A tryptophan with a glutamate beside it marks one helix of the binding site on our target, a bacterial DUF2087 domain-containing protein. The binder is a 120-residue nanobody. Every structure and outcome here comes from computation, and nothing has been measured at the bench.

The target: MKPKSRIQQVGIDRIVRLEWLERAAQLALAGNHPSTVKQNMLEILATSFPTSNPSVRGSLAKTVTILMNVWLTGPKELADLRKVGLELLRKKSGGDRLAIHWAMLMATYPFWGAVAGQAGRLLRLQETITAEQVQRRICEQYGERESVFRRVRYVLRSFIAWGVLQETETKGIYRRGLSLSIDDPKLIAWVIEATLHANSNGSTRLTDMLVSTSLFPFRLKRTTAESLLIASPRLECVRHNMDDELVMLKKS

The starting nanobody: EVQLVESGGGVVQPGGSLRLSCAASGFISSLDPLYWYRQAAGIERELIARILTPLFPSYVDSVKGRFTISRDNSENTMYLQMNSLRAEDTGLYYCAKIKMLSADEHTDIWGQGTLVTVSS

A model of the two together, with the target as the first chain:
């Protein structure tokens, strides 16, 4: 049996907090060796987990593995994306930083983007959404299993921790949180690149990409194919018809 | 045990400014994110801003460009500078430290709130 691709995997099995990704990225930008970053992250996160509980210790190690994969030791095919993402973090502030972590996490763990996409679709239709609604939609893609249900909950709780969703008075019912405008053409192009890495399709209409439901916390400034290609040497656009262009990753 | 106390609320005319403070009565790590929420009458509490580091404030659209969140770790205090206030900004403003421990549990620390009224 062939191993499942990164896109097919249900790879997030822990809550991922934005502050933990920020810290891992800062340590990487400071030039630390991955083994040093791993040890530092274990120490930092240990203060957030009770040390006497064995199941919490296993959770800590798995969480650090996720953080390391996003910003340091992840798939070789994402190495250029990660390098540029770290360079963007060196320059950006505010909501731009949140978008960088979101996009890199989604590229590394496409399950994040799948859950975000279903949540985003529901948020277009309804003021509130439920965990069960998102879980049902995800099961159509990943199979109906308790492990899938549980991992969807981890991702949804992570969205709450990031502030992009808010829990209502009723547990398991959510509404929109932060909504963040992204205006920098270089950042928009990089986010598009990350989104393409998270998709099984090789290309997407530019107009659809700019409003992708997997990017539901973000409003990307409208951009042209010409502007996009100036901003990123790793993308290409192909005219599909008179007013419609496809965006895709350059090969090789 | 940490307690959070908000101050600086009051009555202000539209277009005016207020600066809210959130003082902590115990240790808060410089790595813990801090939050501002507000609650208008009859509406559920809403997140309006968070801050992790000076480079990492985040805002909802309705306040972006008008509000500035900041943090002074040496004084163990967070601030919310509110400019260009509108009637819709009226409400009870809370600061919070929210810590997610697992998918099913978290530990929250909330202040009691400070009232902001924007009226002509």
């Amino acid at each position: 049996m062939k191993p499942k691709s990164r896109i097919q995997q249900v790879g997030i099995d822990r809550i991922v907090r934005l502050e933990w990704l920020e810290r891992a990225a800062q340590l990487a930008l400071a030039g630390n060796h991955p083994s040093t970053v791993k040890q530092n992250m274990l120490e930092i996160l240990a203060t957030s987990f009770p040390t006497s509980n064995p199941s919490v210790r296993g959770s800590l190690a798995k969480t650090v593995t996720i953080l390391m994969n996003v910003w340091l030791t992840g798939p070789k095919e994402l190495a250029d994306l990660r390098k540029v993402g770290l360079e963007l973090l060196r320059k950006k502030s505010g909501g731009d930083r949140l978008a960088i972590h979101w996009a890199m996490l989604m590229a590394t763990y496409p399950f994040w983007g799948a859950v975000a996409g279903q949540a985003g679709r529901l948020l277009r239709l309804q003021e509130t959404i439920t965990a069960e609604q998102v879980q049902r939609r995800i099961c159509e893609q990943y199979g109906e299993r308790e492990s899938v249900f549980r991992r969807v909950r981890y991702v949804l709780r992570s969205f709450i921790a990031w502030g992009v969703l808010q829990e209502t008075e009723t547990k398991g019912i959510y509404r929109r949180g932060l909504s963040l405008s992204i205006d920098d053409p270089k950042l928009i192009a990089w986010v598009i690149e990350a989104t393409l890495h998270a998709n099984s399709n090789g290309s997407t209409r530019l107009t659809d990409m700019l409003v992708s439901t997997s990017l539901f916390p973000f409003r990307l400034k409208r951009t042209t194919a010409e502007s996009l290609l100036i901003a990123s040497p790793r993308l290409e656009c192909v005219r599909h018809n008179m007013d419609d262009e496809l965006v895709m990753l350059k090969k090789s | 045990e940490v307690q959070l106390v908000e101050s600086g609320g009051g009555v202000v005319q539209p277009g005016g400014s207020l600066r809210l403070s959130c003082a902590a009565s115990g240790f808060i790590s410089s790595l813990d994110p801090l939050y501002w929420y507000r609650q208008a009458a009859g509406i559920e509490r809403e997140l309006i801003a968070r801050i992790l580091t000076p480079l990492f404030p985040s805002y909802v659209d309705s306040v972006k460009g008008r509000f500035t969140i900041s943090r002074d770790n040496s004084e163990n205090t967070m601030y919310l500078q509110m400019n260009s206030l509108r009637a819709e900004d009226t409400g009870l403003y809370y600061c919070a430290k929210i810590k997610m421990l697992s998918a099913d549990e978290h530990t929250d620390i909330w202040g009691q709130g400070t009232l902001v009224t924007v009226s002509s």

Numbering runs sequentially along each chain and follows no antibody scheme. Each design modifies the current lead, meaning the best nanobody so far.

## A103F

The binder's A103, in CDR3, only grazes target I15 and Y154. Where does A103F land relative to the starting nanobody?

Far above it in predicted binding, so it becomes the current lead. The ring settles among target W20, F49, V56, S59, L60 and T63, probably filling a largely hydrophobic pocket that alanine cannot reach.

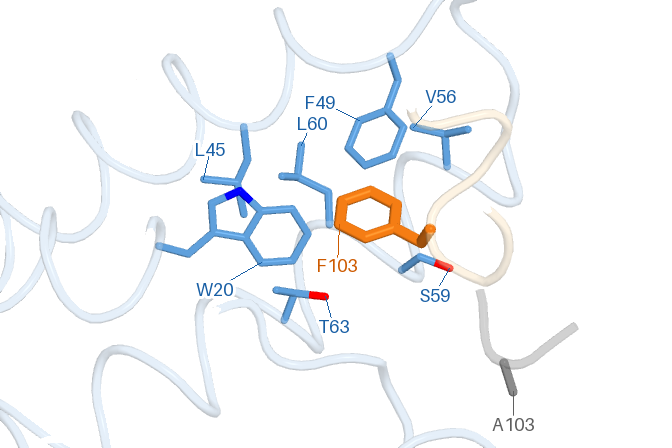
A103F near target W20, F49 and L60, with the old side chain gray, the new one orange and target residues blue. The close-ups each come from a single predicted structure, whose polar contacts are dashed; only those that persist from model to model count as bonds in the text.

## L55T/F56Q/P57N

In CDR2, binder F56 lies against target L18, E22, G94, R97, L98 and H101. Its neighbours both meet target G94, L55 through a backbone hydrogen bond and P57 through packing. Is L55T/F56Q/P57N favourable for binding?

It is predicted to be strongly unfavourable, and is dropped. No reliable pose emerges. Making this hydrophobic stretch polar may cost buried surface, though no single substitution can be blamed.

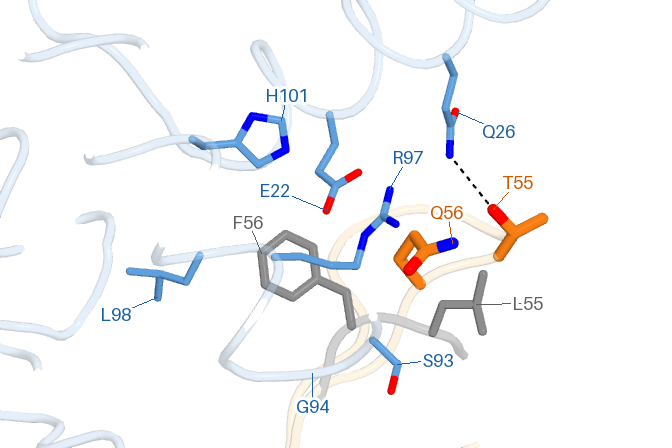
F56Q and L55T near target G94, R97 and L98.

## D104G

Binder D104, in CDR3, rests against target Y154 and hydrogen-bonds to it. Is D104G tolerated without loss of affinity?

No, predicted affinity falls, and the aspartate stays. Glycine makes a backbone hydrogen bond to target R157, which apparently cannot replace a side chain against Y154. It may also loosen the loop.

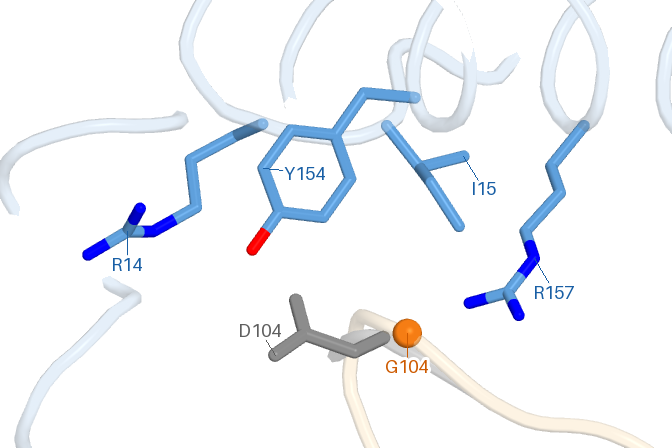
D104G near target Y154 and R157.

## L55I/F56V/F103P

Binder L55 hydrogen-bonds to target G94, F56 covers the patch around target L18, and F103 occupies the target's W20 pocket. Where does L55I/F56V/F103P land relative to the current lead?

Far below it in the prediction, with no dependable pose to inspect. Removing both rings plausibly strips packing from both sites, and proline could distort CDR3.

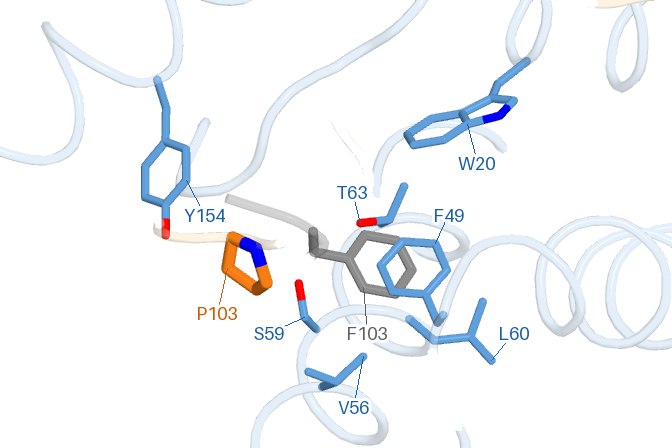
F103P near target W20, F49 and L60.

## S102M/D104Y/H106Q

In CDR3, S102 brushes target F49, D104 hydrogen-bonds to target Y154, and H106 just reaches target R157. Does S102M/D104Y/H106Q help or hurt binding?

It hurts predicted binding badly and is discarded. M102 finds no stable partner, Q106 makes only glancing contacts, and Y104 still leans on target Y154 but swaps that hydrogen bond for a backbone one to target R157. Binder R50 also loses its bond to target A161, so the added bulk may shift the fit.

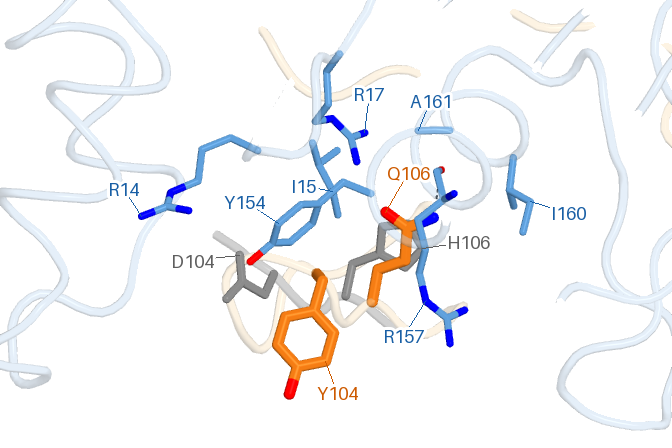
D104Y and H106Q near target Y154, R157 and A161.

## L52Y/E105D/H106F

L52 in CDR2 contacts target L18 and E19, while E105 and H106 in CDR3 skim target R157. Can the binder take L52Y/E105D/H106F without losing affinity?

Yes, and modelled affinity even improves, making this the current lead. Y52 lies against target E19 and E22, and D105 forms a salt bridge with target R157. F106 nestles among target I15, R157, I160 and A161, adding a backbone hydrogen bond to R157. Binder D104 also pairs with target R14. Together these gains seem to outweigh binder R50's lost hydrogen bonds.

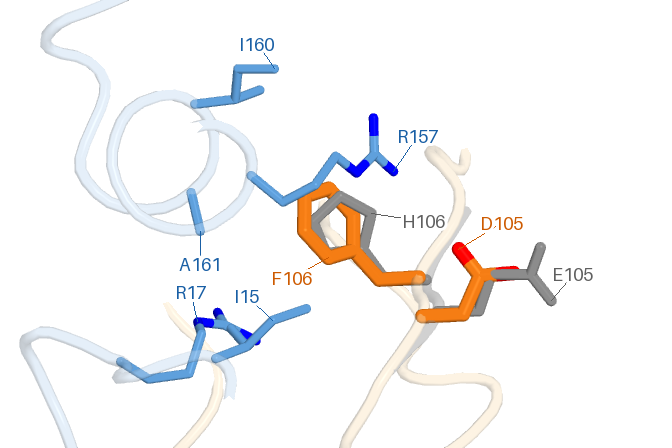
H106F and E105D near target I15, R157 and I160.

## I98W/F103W

In CDR3, I98 touches target R17 and A161, and F103 fills the target's W20 pocket. Where does I98W/F103W stand against the current lead?

Below it in computed binding, so neither is kept. W103 reaches the same residues as phenylalanine, W98 trades target R17 for I160, and binder D104 loses its salt bridge to target R14. The larger rings may nudge the loop without adding useful packing.

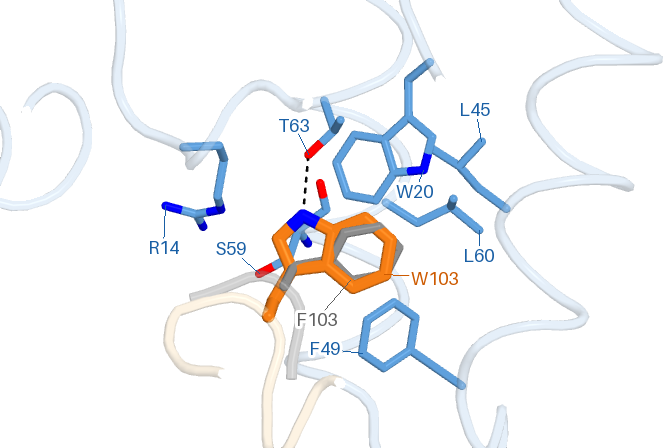
F103W near target W20, F49 and T63.

## P57Q/D104T

Binder P57 now only skirts target G94 and G95, while D104 pairs with target R14 and leans on Y154. Is P57Q/D104T favourable or unfavourable?

Favourable in the prediction, and both substitutions carry forward. Q57 remains peripheral, T104 sits against target R14 and Y154, and binder F103 gains a backbone hydrogen bond with target I15. Threonine may seat CDR3 better despite the lost salt bridge, although its effect is not isolated.

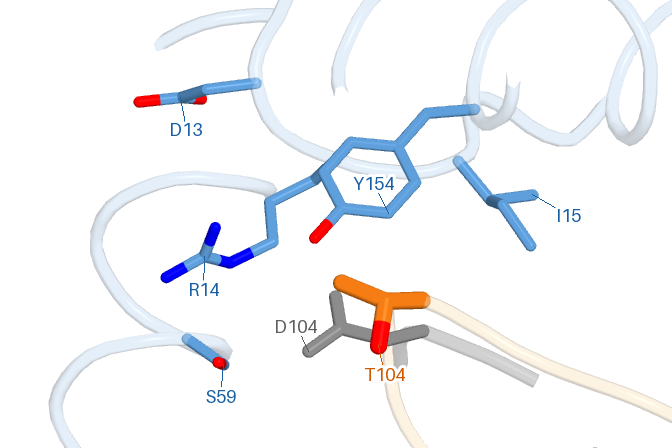
D104T near target R14, I15 and Y154.

## F56Y/Y59R/F103L

Binder F56 covers the target's L18 patch, Y59 in CDR2 grazes target L178 and L180, and F103 sits in the target's W20 pocket. Does affinity survive F56Y/Y59R/F103L intact?

No, some predicted affinity is lost, and the current lead stands. Y56 gives up target E22 and H101, R59 hardly reaches target L178, and L103 stays in the pocket but misses target L45. Thinner packing at both sites is a likely cause.

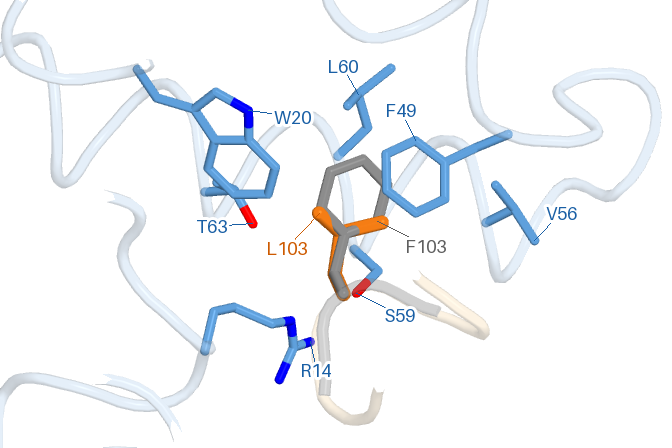
F103L near target W20, F49 and L60.

## F56E

Binder F56 contacts target L18, E22, R97, L98 and H101. Where does F56E land relative to the current lead?

Far below it in modelled binding, so it is set aside. Glutamate retains only target L18 and forms no salt bridge with R97. The patch probably needs a nonpolar partner, and target E22 may repel the new charge.

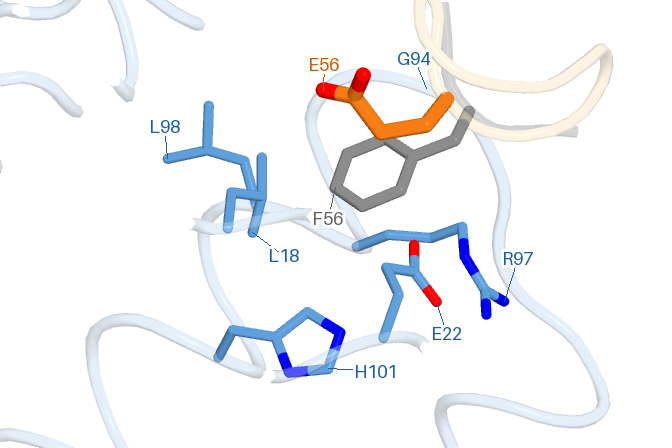
F56E near target L18, E22 and R97.

## Y52K

Binder Y52 rests on target E19 and E22. Is Y52K, which offers these acids a positive charge, favourable for binding?

No, it is predicted to be strongly unfavourable, and tyrosine stays. Lysine touches target E19 and hydrogen-bonds to its backbone, but loses E22 and makes no salt bridge. The ring's broad surface seems to matter more than complementary charge.

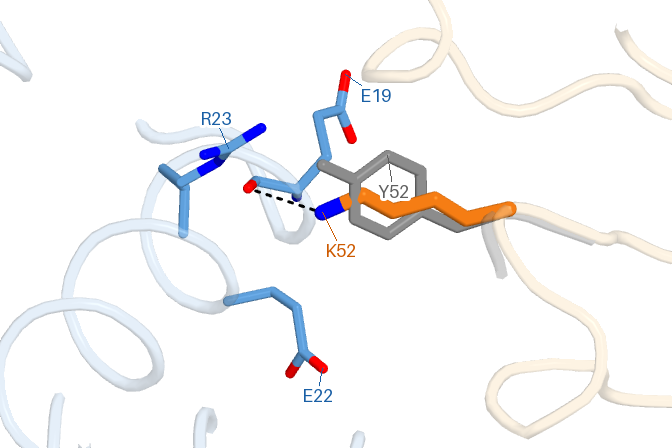
Y52K near target E19, E22 and R23.

## D105Q

In the current lead, binder D105 only brushes target I15 and R157. Is D105Q tolerated?

Yes, with predicted affinity about unchanged, though it is not adopted. Q105 just grazes target I15, suggesting that this position contributes little here, despite its earlier salt bridge.

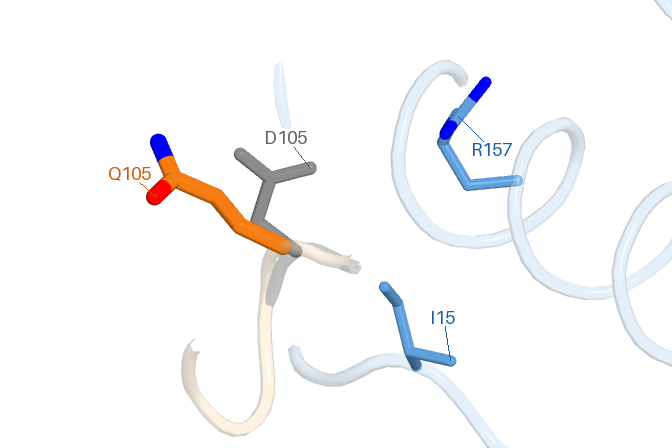
D105Q near target I15 and R157.

## P33A/F56L/S58L

P33 in CDR1 contacts target E19. In CDR2, F56 covers the target's L18 patch, and S58 lightly touches target G94, G95, L98 and L178. How does P33A/F56L/S58L compare with the current lead?

It comes out above it in predicted binding and takes its place. A33 keeps target E19, L56 retains target L18, E22 and R97, and L58 fits against target G94, L178 and L180. Binder R50 regains hydrogen bonds to the backbone of target A161 and W162. These additions may more than repay the lost ring.

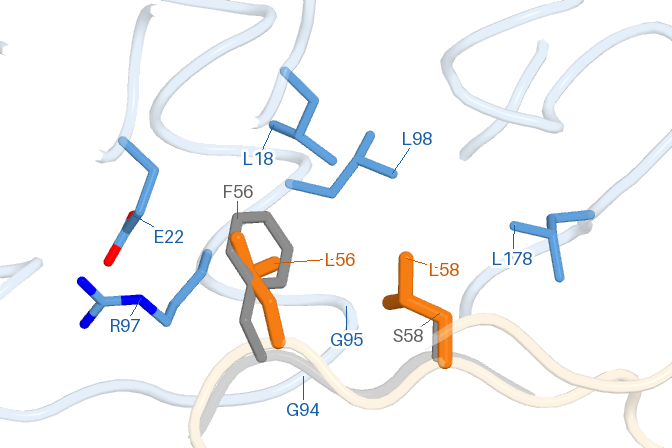
F56L and S58L near target L18, G94 and L178.

## P54E/I98D/S102G

P54 in CDR2 has no lasting target contact. In CDR3, I98 meets target R17 and A161, and S102 skims target F49. Is P54E/I98D/S102G favourable or unfavourable?

Neither: it looks neutral in the prediction, and the current lead is retained. E54 and G102 remain on the margins. D98 loses target A161 but forms a salt bridge with R17, to which binder Y35 now hydrogen-bonds, perhaps an even trade of packing for polar contacts.

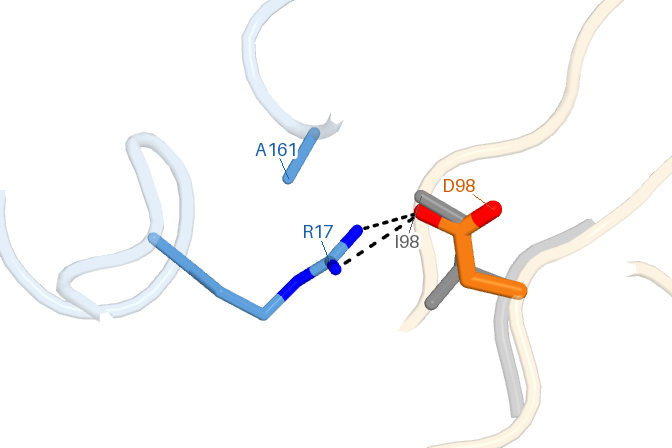
I98D near target R17 and A161.

## A33L/Y52D/L56F

Binder A33 touches target E19, Y52 spans target E19 and E22, and L56 meets target L18, E22 and R97. Is A33L/Y52D/L56F tolerated without loss of affinity?

No, computed affinity drops sharply. L33 still touches target E19, F56 recovers its broad footprint, and D52 pairs with target R23, but binder R50 loses its salt bridge to E19. Replacing a ring with an acid beside the target's glutamates is a plausible culprit, though the substitutions cannot be separated.

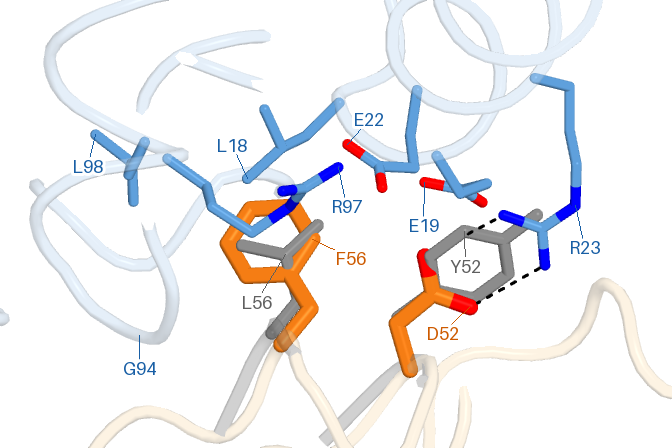
L56F and Y52D near target E19, E22, R23 and R97.

## What this target wants

The best design overall carries P33A/L52Y/F56L/P57Q/S58L/A103F/D104T/E105D/H106F and is predicted to bind far better than the start, with a confidently modelled interface.

Its sequence: EVQLVESGGGVVQPGGSLRLSCAASGFISSLDALYWYRQAAGIERELIARIYTPLLQLYVDSVKGRFTISRDNSENTMYLQMNSLRAEDTGLYYCAKIKMLSFTDFTDIWGQGTLVTVSS

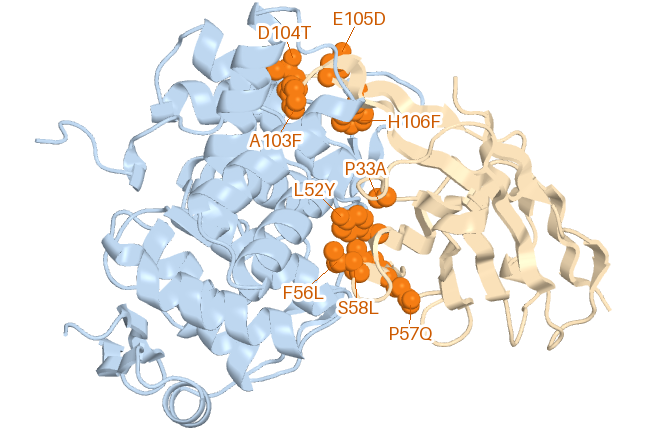
The whole final complex, with the target pale blue, the binder pale orange and side chains that differ from the start as orange spheres.

The predictions most clearly favour phenylalanine at binder position 103, in the pocket lined by target W20, F49 and L60. Designs with tryptophan, leucine or proline there all fare worse, though each carries other substitutions. Elsewhere in CDR3, they favour a compact side chain at 104 against target Y154, and a design with phenylalanine at 106 against target I15 and I160. Binder positions 98 and 105 look more forgiving.

In CDR2, the predictions favour tyrosine at 52 over target E19 and E22, leucine or phenylalanine at 56 against target L18, and leucine at 58 beside target L178 and L180, the last seen only in combination. Binder R50's salt bridge to target E19 looks worth preserving, as do the untested framework contacts of L47 with target L178 and D61 with target R219.

The choices to avoid are glycine at binder position 104, a charge at 52, an acid at 56, and a wholesale polar replacement of 55 to 57. Although this site is rich in charged residues, the predictions mostly reward side chains that pack well against it.